The target was a type II toxin-antitoxin system RelE/ParE family toxin from Betaproteobacteria, possibly one domain of it: MPGKASPAPPSANRPAASSPSMPRTRKPLELSPRAAREYHAELEYIAADDPHAAGLVFSRVERTLDLIERNPEIGTPGRLPGTREWPVARTSLTVIYRLRPTKIQVARILHQRRKFP

The starting design was a 68-residue minibinder: QDEKEYEKVKRKIKAALAKLQKYQAMLKKEEKKGSSKKKLEKIKKKVEKYEDEKVELFDEYFKFFLNQ

The predicted pose of the binder on its target:
Amino acid sequence: MPGKASPAPPSANRPAASSPSMPRTRKPLELSPRAAREYHAELEYIAADDPHAAGLVFSRVERTLDLIERNPEIGTPGRLPGTREWPVARTSLTVIYRLRPTKIQVARILHQRRKFP
Amino acid sequence: QDEKEYEKVKRKIKAALAKLQKYQAMLKKEEKKGSSKKKLEKIKKKVEKYEDEKVELFDEYFKFFLNQ
Repeated sequence: MPGKASPAPPSANRPAASSPSMPRTRKPLELSPRAAREYHAELEYIAADDPHAAGLVFSRVERTLDLIERNPEIGTPGRLPGTREWPVARTSLTVIYRLRPTKIQVARILHQRRKFP
Repeated sequence: QDEKEYEKVKRKIKAALAKLQKYQAMLKKEEKKGSSKKKLEKIKKKVEKYEDEKVELFDEYFKFFLNQ
């Protein structure tokens, strides 16, 4: 018992629905290290000037992540093979993610950019 | 398994941001009024408290994703 990963991170020990049949089957969603850093920095940047706006962005991203977790195929196929994109409503952010065999992995959370010529 | 802790951290983040907003707005208002240094210092301590709480909660939140 001691020395085992203490209160193990939920996702690593989350044999997620080790009873796959009773509730709806869904894969856990996680952020890649890059997506986590991007999103964390954005929240801190906004919160420095406007904690209320940071709260709105946080809630809107969480709503979007929950939607993707429940409906992984909702995203528009991305420009890169194997990715999908879904905008975070009423923000300048877009979630870019991959469907992996055991999880949904958010690869990036990016500001919409001025686009191509 | 700790999906309840994840949801709890999310609720705490929203609450901390709301408190931070409240005290930042109060500080700006009292500064504009020229309130006493003692009163301003009390409000600054509240702002600092909730800024610290925000930082800690964001760190906790993102650990849920980085340890998966």

The site lay mainly on the target's helices, from P33 to L65, with a neighbouring stretch of strand at L29 to L31. All structures and outcomes described here were computed, not measured.

The binder presented two helices. On the first, K10, I13 and K14 gathered around target F58, with K10 also forming a salt bridge to target E62, while L17, L20, Q21 and Q24 surrounded target P51. On the second, K54 paired with target E44, binder F58 and F62 covered the surface around target H40 and L43, and Y61 hydrogen-bonded to target E62. Binder F65 and L66 reached the strand and target P33. Each variant was built from the best design so far, the incumbent, and compared with it. Changes always refer to binder residues.

The first variant, Q24F, was predicted to bind better than the starting design. The glutamine in the first helix had rested on target P51 alone, whereas the phenylalanine also lay against target A48 and D49. An aromatic ring offers a broad nonpolar face to alanine and proline, and the wider coverage probably outweighed a contact lost between binder F65 and target E30. This variant became the incumbent.

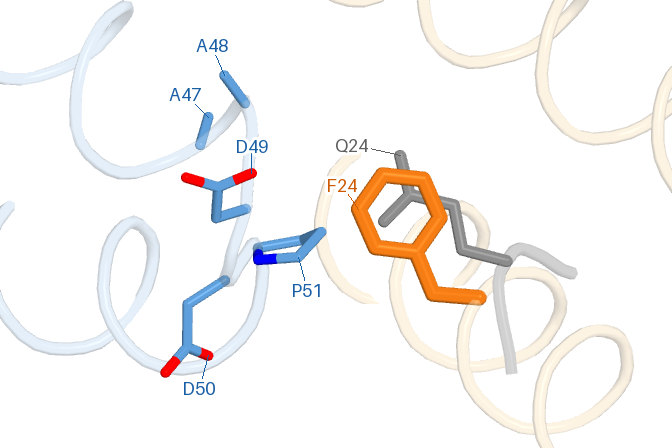
Q24F beside target A48, D49 and P51, with the old side chain in gray, the new one in orange and target residues in blue. These views use one predicted model apiece and draw its polar contacts as dashes; the text goes by what most predictions agree on, which may be fewer bonds.

D2W with F58H came out far weaker than the incumbent in the prediction. D2, near the binder's amino terminus, had made no lasting contact, but binder F58 had packed against target H40, L43 and E44. The variant could not be placed reliably on the target. A smaller, more polar histidine may be a poor partner for L43, although the tryptophan could also have been responsible.

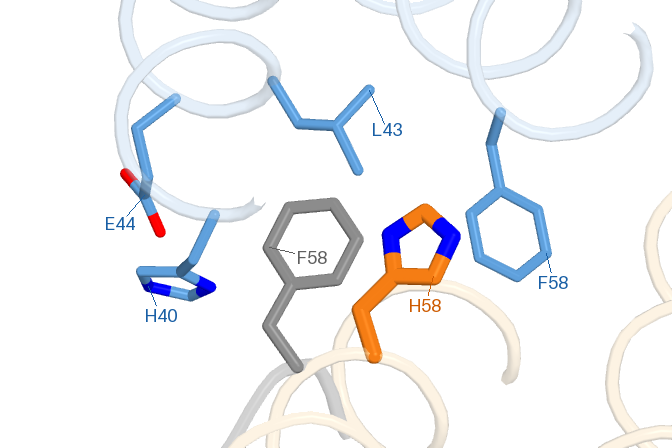
F58H with target H40, L43, E44 and F58.

E3S with F62Y was a large predicted loss for binding. Position 3 had no stable contact in either the incumbent or the variant. Binder F62 had sat among target A36, Y39, H40 and L43; the tyrosine kept A36 and H40 but exchanged the others for R37. The binder shifted, bringing its Y61 onto target Y39 but parting Q21 from target P51 and F24 from target A48. One reading is that the added hydroxyl did not fit a largely nonpolar recess, though F62Y was not tested alone.

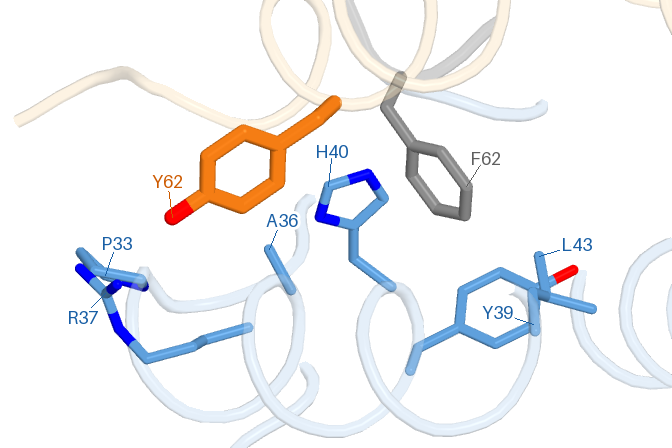
F62Y among target A36, R37, Y39, H40 and L43.

F24K with D59K was predicted to leave binding about where it was. Lysine 24 still lay on target P51 and, in place of the ring's wider packing, hydrogen-bonded to the backbone of target A48. Its long hydrocarbon stem and charged tip can plausibly serve both roles. On the second helix, D59 had only grazed target H40, and the lysine there found no regular partner. The binder moved, and its Y61 met target Y39. The incumbent was retained.

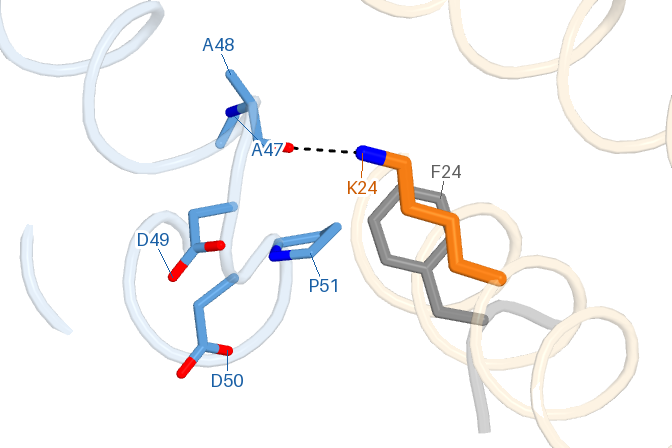
F24K beside target A48, D49 and P51.

Q21T with K54Q gave much weaker predicted binding. Q21 had packed on target P51 and H52 and hydrogen-bonded to the H52 backbone; threonine kept only a hydrogen bond to H52. Position 54 gave up its salt bridge to target E44 and merely brushed target P51, H52 and G55. As the binder moved, L17 slid from target P51 and A54 to G55 and L56, and K14 left target F58. The salt bridge may have helped hold the helices in register, but the pair of changes could not establish that.

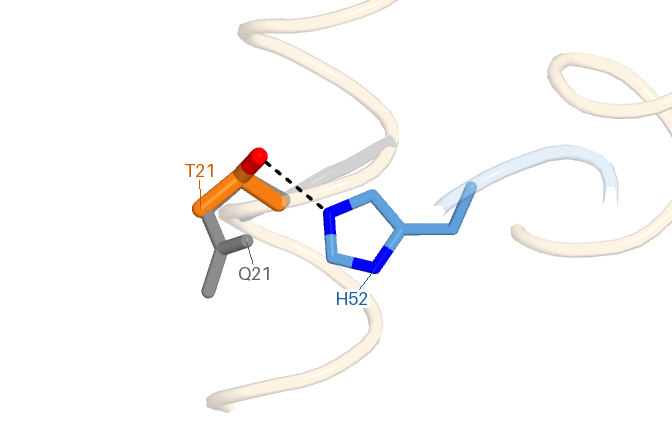
Q21T near target H52, with the old binder superimposed on the new pose.

L20R with F64D amounted to a large loss in the model, and no trustworthy pose emerged. L20 had been part of the nonpolar cover over target P51, while F64 had no consistent contact with the target. Both changes replaced a hydrophobic side chain with a charged one, and aspartate is also unfavourable within a helix. Either the interface or the binder's own fold could have suffered.

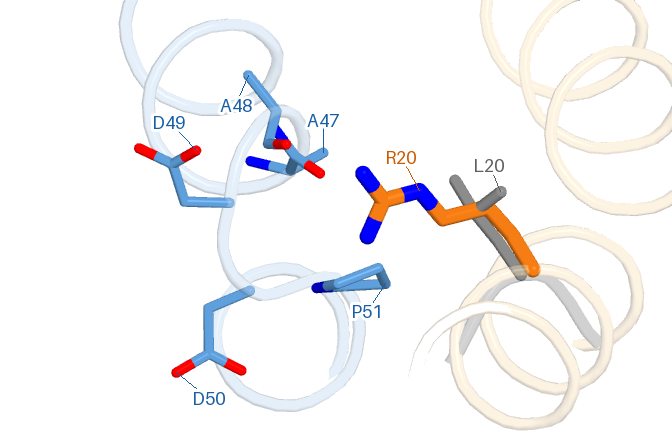
L20R near target A48, D49 and P51, with the variant superimposed on the earlier design's pose.

I13L with L17A was predicted to make a far poorer binder. In the first helix, I13 had rested on target F58, and L17 on target P51 and A54. The variant's position on the target was uncertain. Alanine probably left a gap where leucine had reached the target, although moving the branch point of residue 13 may also have spoiled the fit.

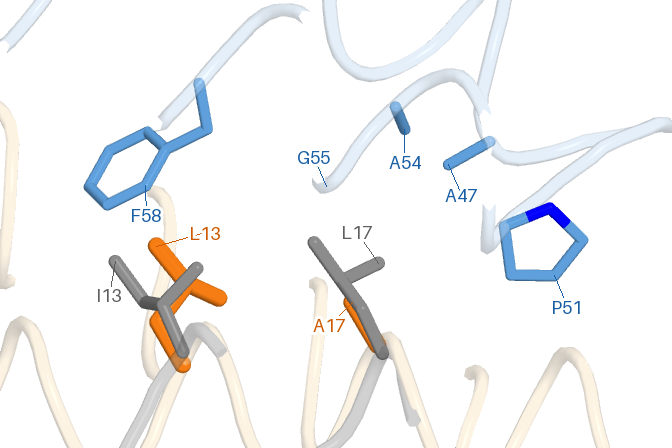
I13L and L17A near target P51, A54 and F58, with the variant superimposed on the earlier design's pose.

L17I with F24Q was computed to be far weaker than the incumbent, again without a dependable pose. Both residues had bordered target P51. Returning to glutamine removed the ring that had improved the starting design, while isoleucine, branched close to the backbone, may have been unable to follow leucine's path toward target A54. Equal size does not guarantee equal packing.

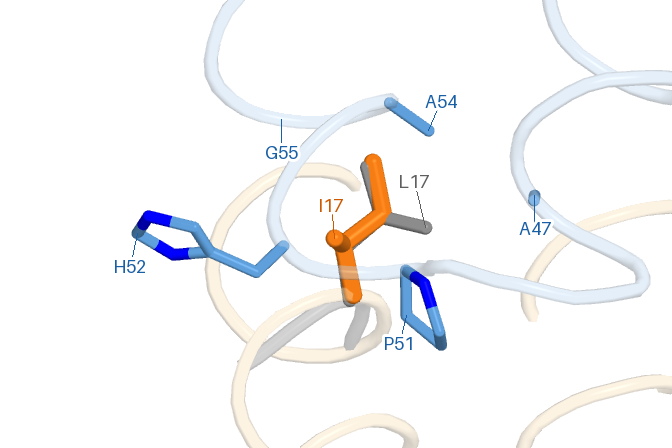
L17I near target P51 and A54, with the variant superimposed on the earlier design's pose.

F64L alone was a predicted loss for binding. Neither side chain, near the end of the second helix, kept in touch with the target, yet the binder shifted. The contacts did not explain the result; the ring may have supported the binder's own structure.

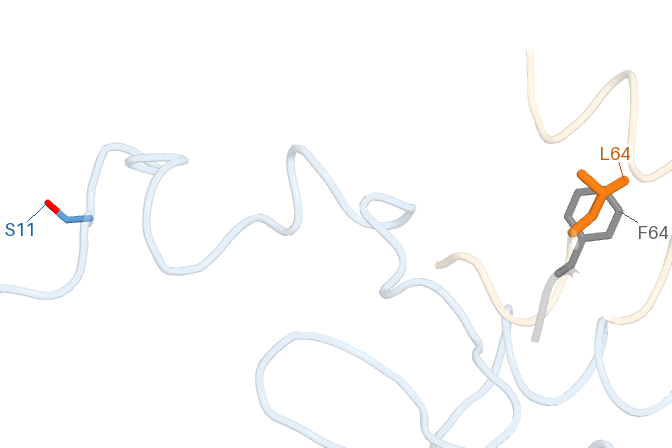
F64L with target S11.

K14E left predicted binding essentially unchanged. Glutamate packed on target F58 as lysine had done. Since reversing the charge made so little difference, the contact probably depended on the hydrocarbon stem that both residues share. The incumbent kept its lysine.

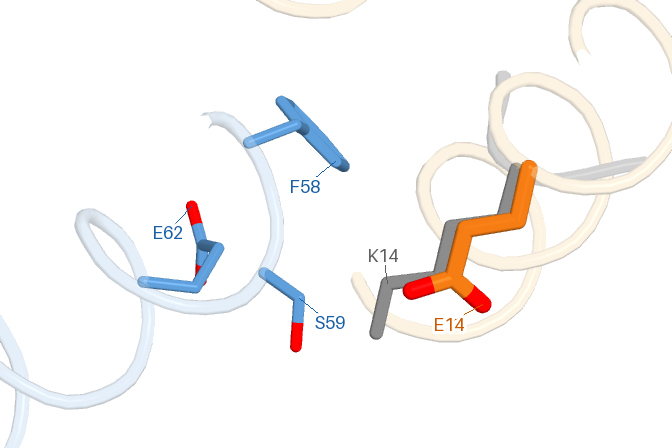
K14E beside target F58, S59 and E62.

K54N with F65V was far weaker by prediction, and the complex could not be modelled with confidence. K54 had paired with target E44, and binder F65 had lain on target L31. Asparagine is too short and lacks the charge to reproduce that salt bridge, while valine has less reach than phenylalanine and is less suited to a helix. Either change could have loosened the second helix's hold.

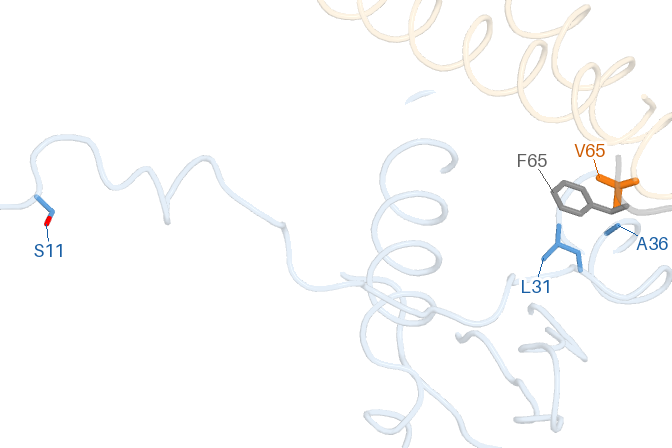
F65V near target L31 and A36.

K10N by itself was a large computed loss. Lysine had packed against target F58 and E62 and formed a salt bridge with the latter; asparagine retained only the F58 contact. The binder shifted, and F24, well along the same helix, lost target D49. In contrast to position 14, position 10 appeared to need a side chain that carried a positive charge to the glutamate.

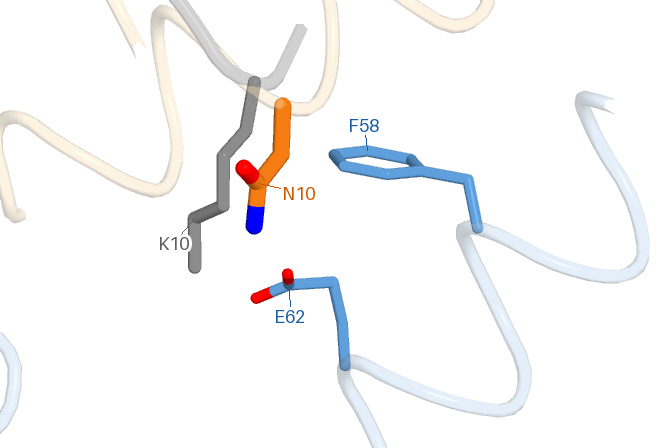
K10N beside target F58 and E62.

K44R with F65R was predicted to improve on the incumbent. Binder residue 44 had no persistent target contact before or after. Binder F65 had simply packed on target L31, but in a shifted pose the arginine packed on target L31 and L65, formed a salt bridge with target E62, and made a hydrogen bond from its own backbone to that of L31. Arginine can lay its stem on leucines while its tip reaches an acid, making F65R the likelier source of the gain, though it was not isolated. Both changes were carried forward.

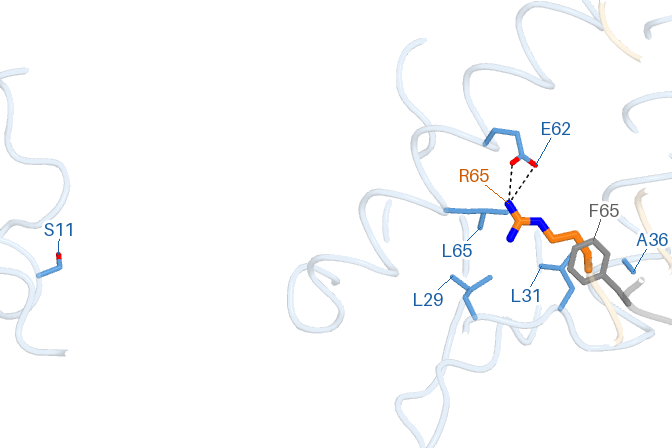
F65R among target L29, L31, E62 and L65.

F24Q with K54Q was weaker in the prediction than this new incumbent. Here F24 touched only target P51, and glutamine did the same. At position 54, a neutral hydrogen bond replaced the salt bridge to target E44, and binder F58 moved off E44 and onto target F58. The lost charge pairing and the smaller nonpolar surface at position 24 may both have contributed.

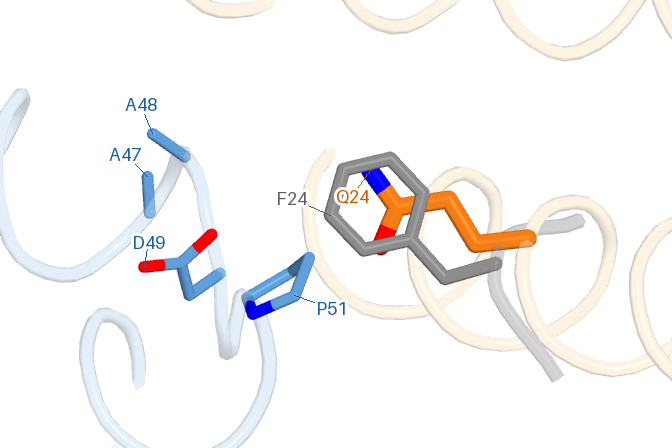
F24Q beside target A48, D49 and P51.

K10R with L20F brought a large predicted loss and no credible pose. K10 had bridged to target E62, and L20 had lain on target P51. Both changes preserved chemical character but added bulk. Arginine might have crowded the glutamate now shared with binder R65, or phenylalanine might have been too large beside the proline; the variant could not distinguish these possibilities.

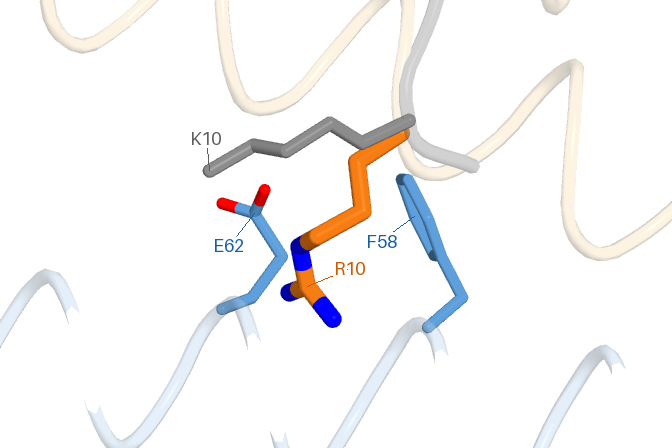
K10R near target F58 and E62, with the variant superimposed on the earlier design's pose.

L17Y was predicted to bind about as well as the incumbent. Tyrosine kept leucine's contacts with target P51 and A54 and extended to target G55 and F58. The second helix, however, traded contacts: binder F62 lost target L43, binder F58 went from target E44 to target F58, L66 went from target A36 to L31, and Y61 gained target Y39. The added packing seemed to be offset by this rearrangement, and leucine stayed.

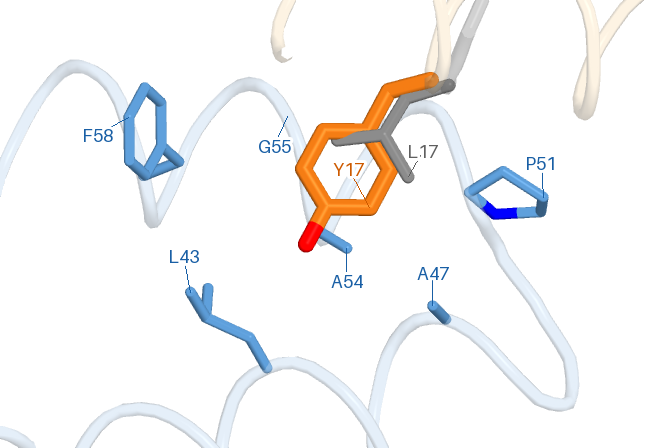
L17Y among target P51, A54, G55 and F58.

Y6F with Q21T was computed to be stronger than the incumbent. Y6 had by now only a marginal contact with target E62, and phenylalanine had none that lasted. Threonine 21 gave up target P51 but kept both the packing on target H52 and the hydrogen bond to its backbone. The contacts offered no clear reason for the gain. Threonine was evidently acceptable here, so its earlier failure probably reflected K54Q or the different background. Both changes were kept.

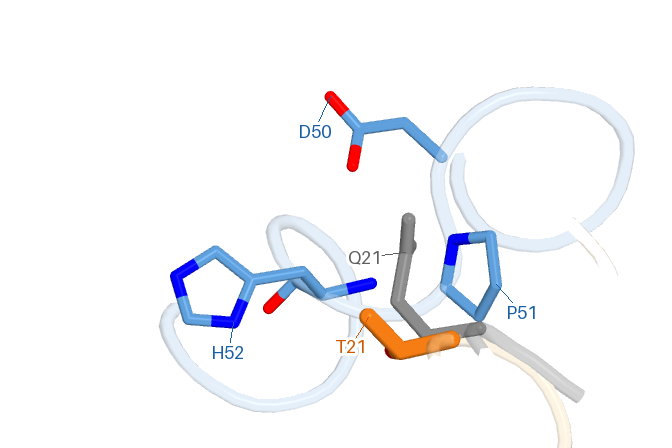
Q21T beside target P51 and H52.

F58R with F62I was a loss for predicted binding. Arginine 58 formed a salt bridge with target E44 and kept H40, but lost L43. Binder F62 had spanned target L31, A36, Y39, H40 and L43, whereas isoleucine reached only H40. Elsewhere K14 gained a hydrogen bond to target S59 and Y61 met target H40, while L66 left target A36. The new interactions apparently could not repay the loss of both aromatic rings.

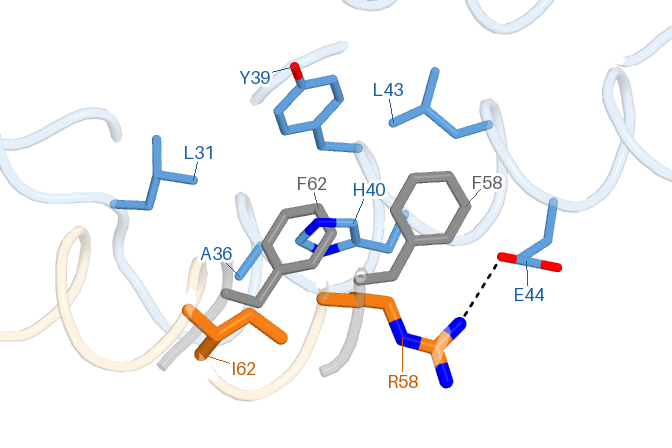
F58R and F62I near target L31, A36, Y39, H40, L43 and E44.

The best design therefore carried Y6F, Q21T, Q24F, K44R and F65R. Its interface was modelled with confidence, and it was predicted to bind far better than the starting design: QDEKEFEKVKRKIKAALAKLTKYFAMLKKEEKKGSSKKKLEKIRKKVEKYEDEKVELFDEYFKFRLNQ

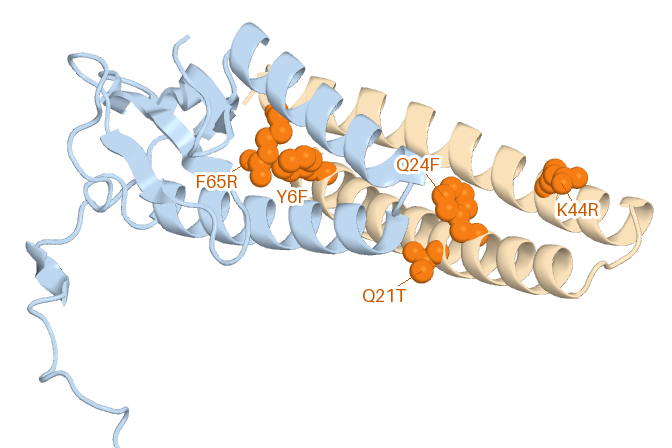
The final complex, with the target in pale blue, the binder in pale orange and the side chains that differ from the start as orange spheres.

On this target, the predictions favoured nonpolar packing held in place by long, positively charged side chains. On the binder's first helix, that meant lysine at 10 for target E62, isoleucine at 13 for target F58, and leucines at 17 and 20 with phenylalanine at 24 around target P51. Threonine or glutamine at 21 could hydrogen-bond to the backbone of target H52. Position 14 accepted either charge, and tyrosine at 17 was tolerated without benefit.

On the second helix, the predictions favoured lysine at 54 for target E44, phenylalanines at 58 and 62 over target H40 and L43, and arginine at 65 linking the target's strand to its E62, which binder Y61 also contacted. The clearest changes to avoid were shortening K10 to a neutral residue and replacing F64 with leucine, even though F64 lay off the interface. Variants that neutralised K54, replaced binder F58 or F62, altered L20, or put alanine or isoleucine at 17 also fared worse in the predictions, although each carried a second change that may have shared the blame.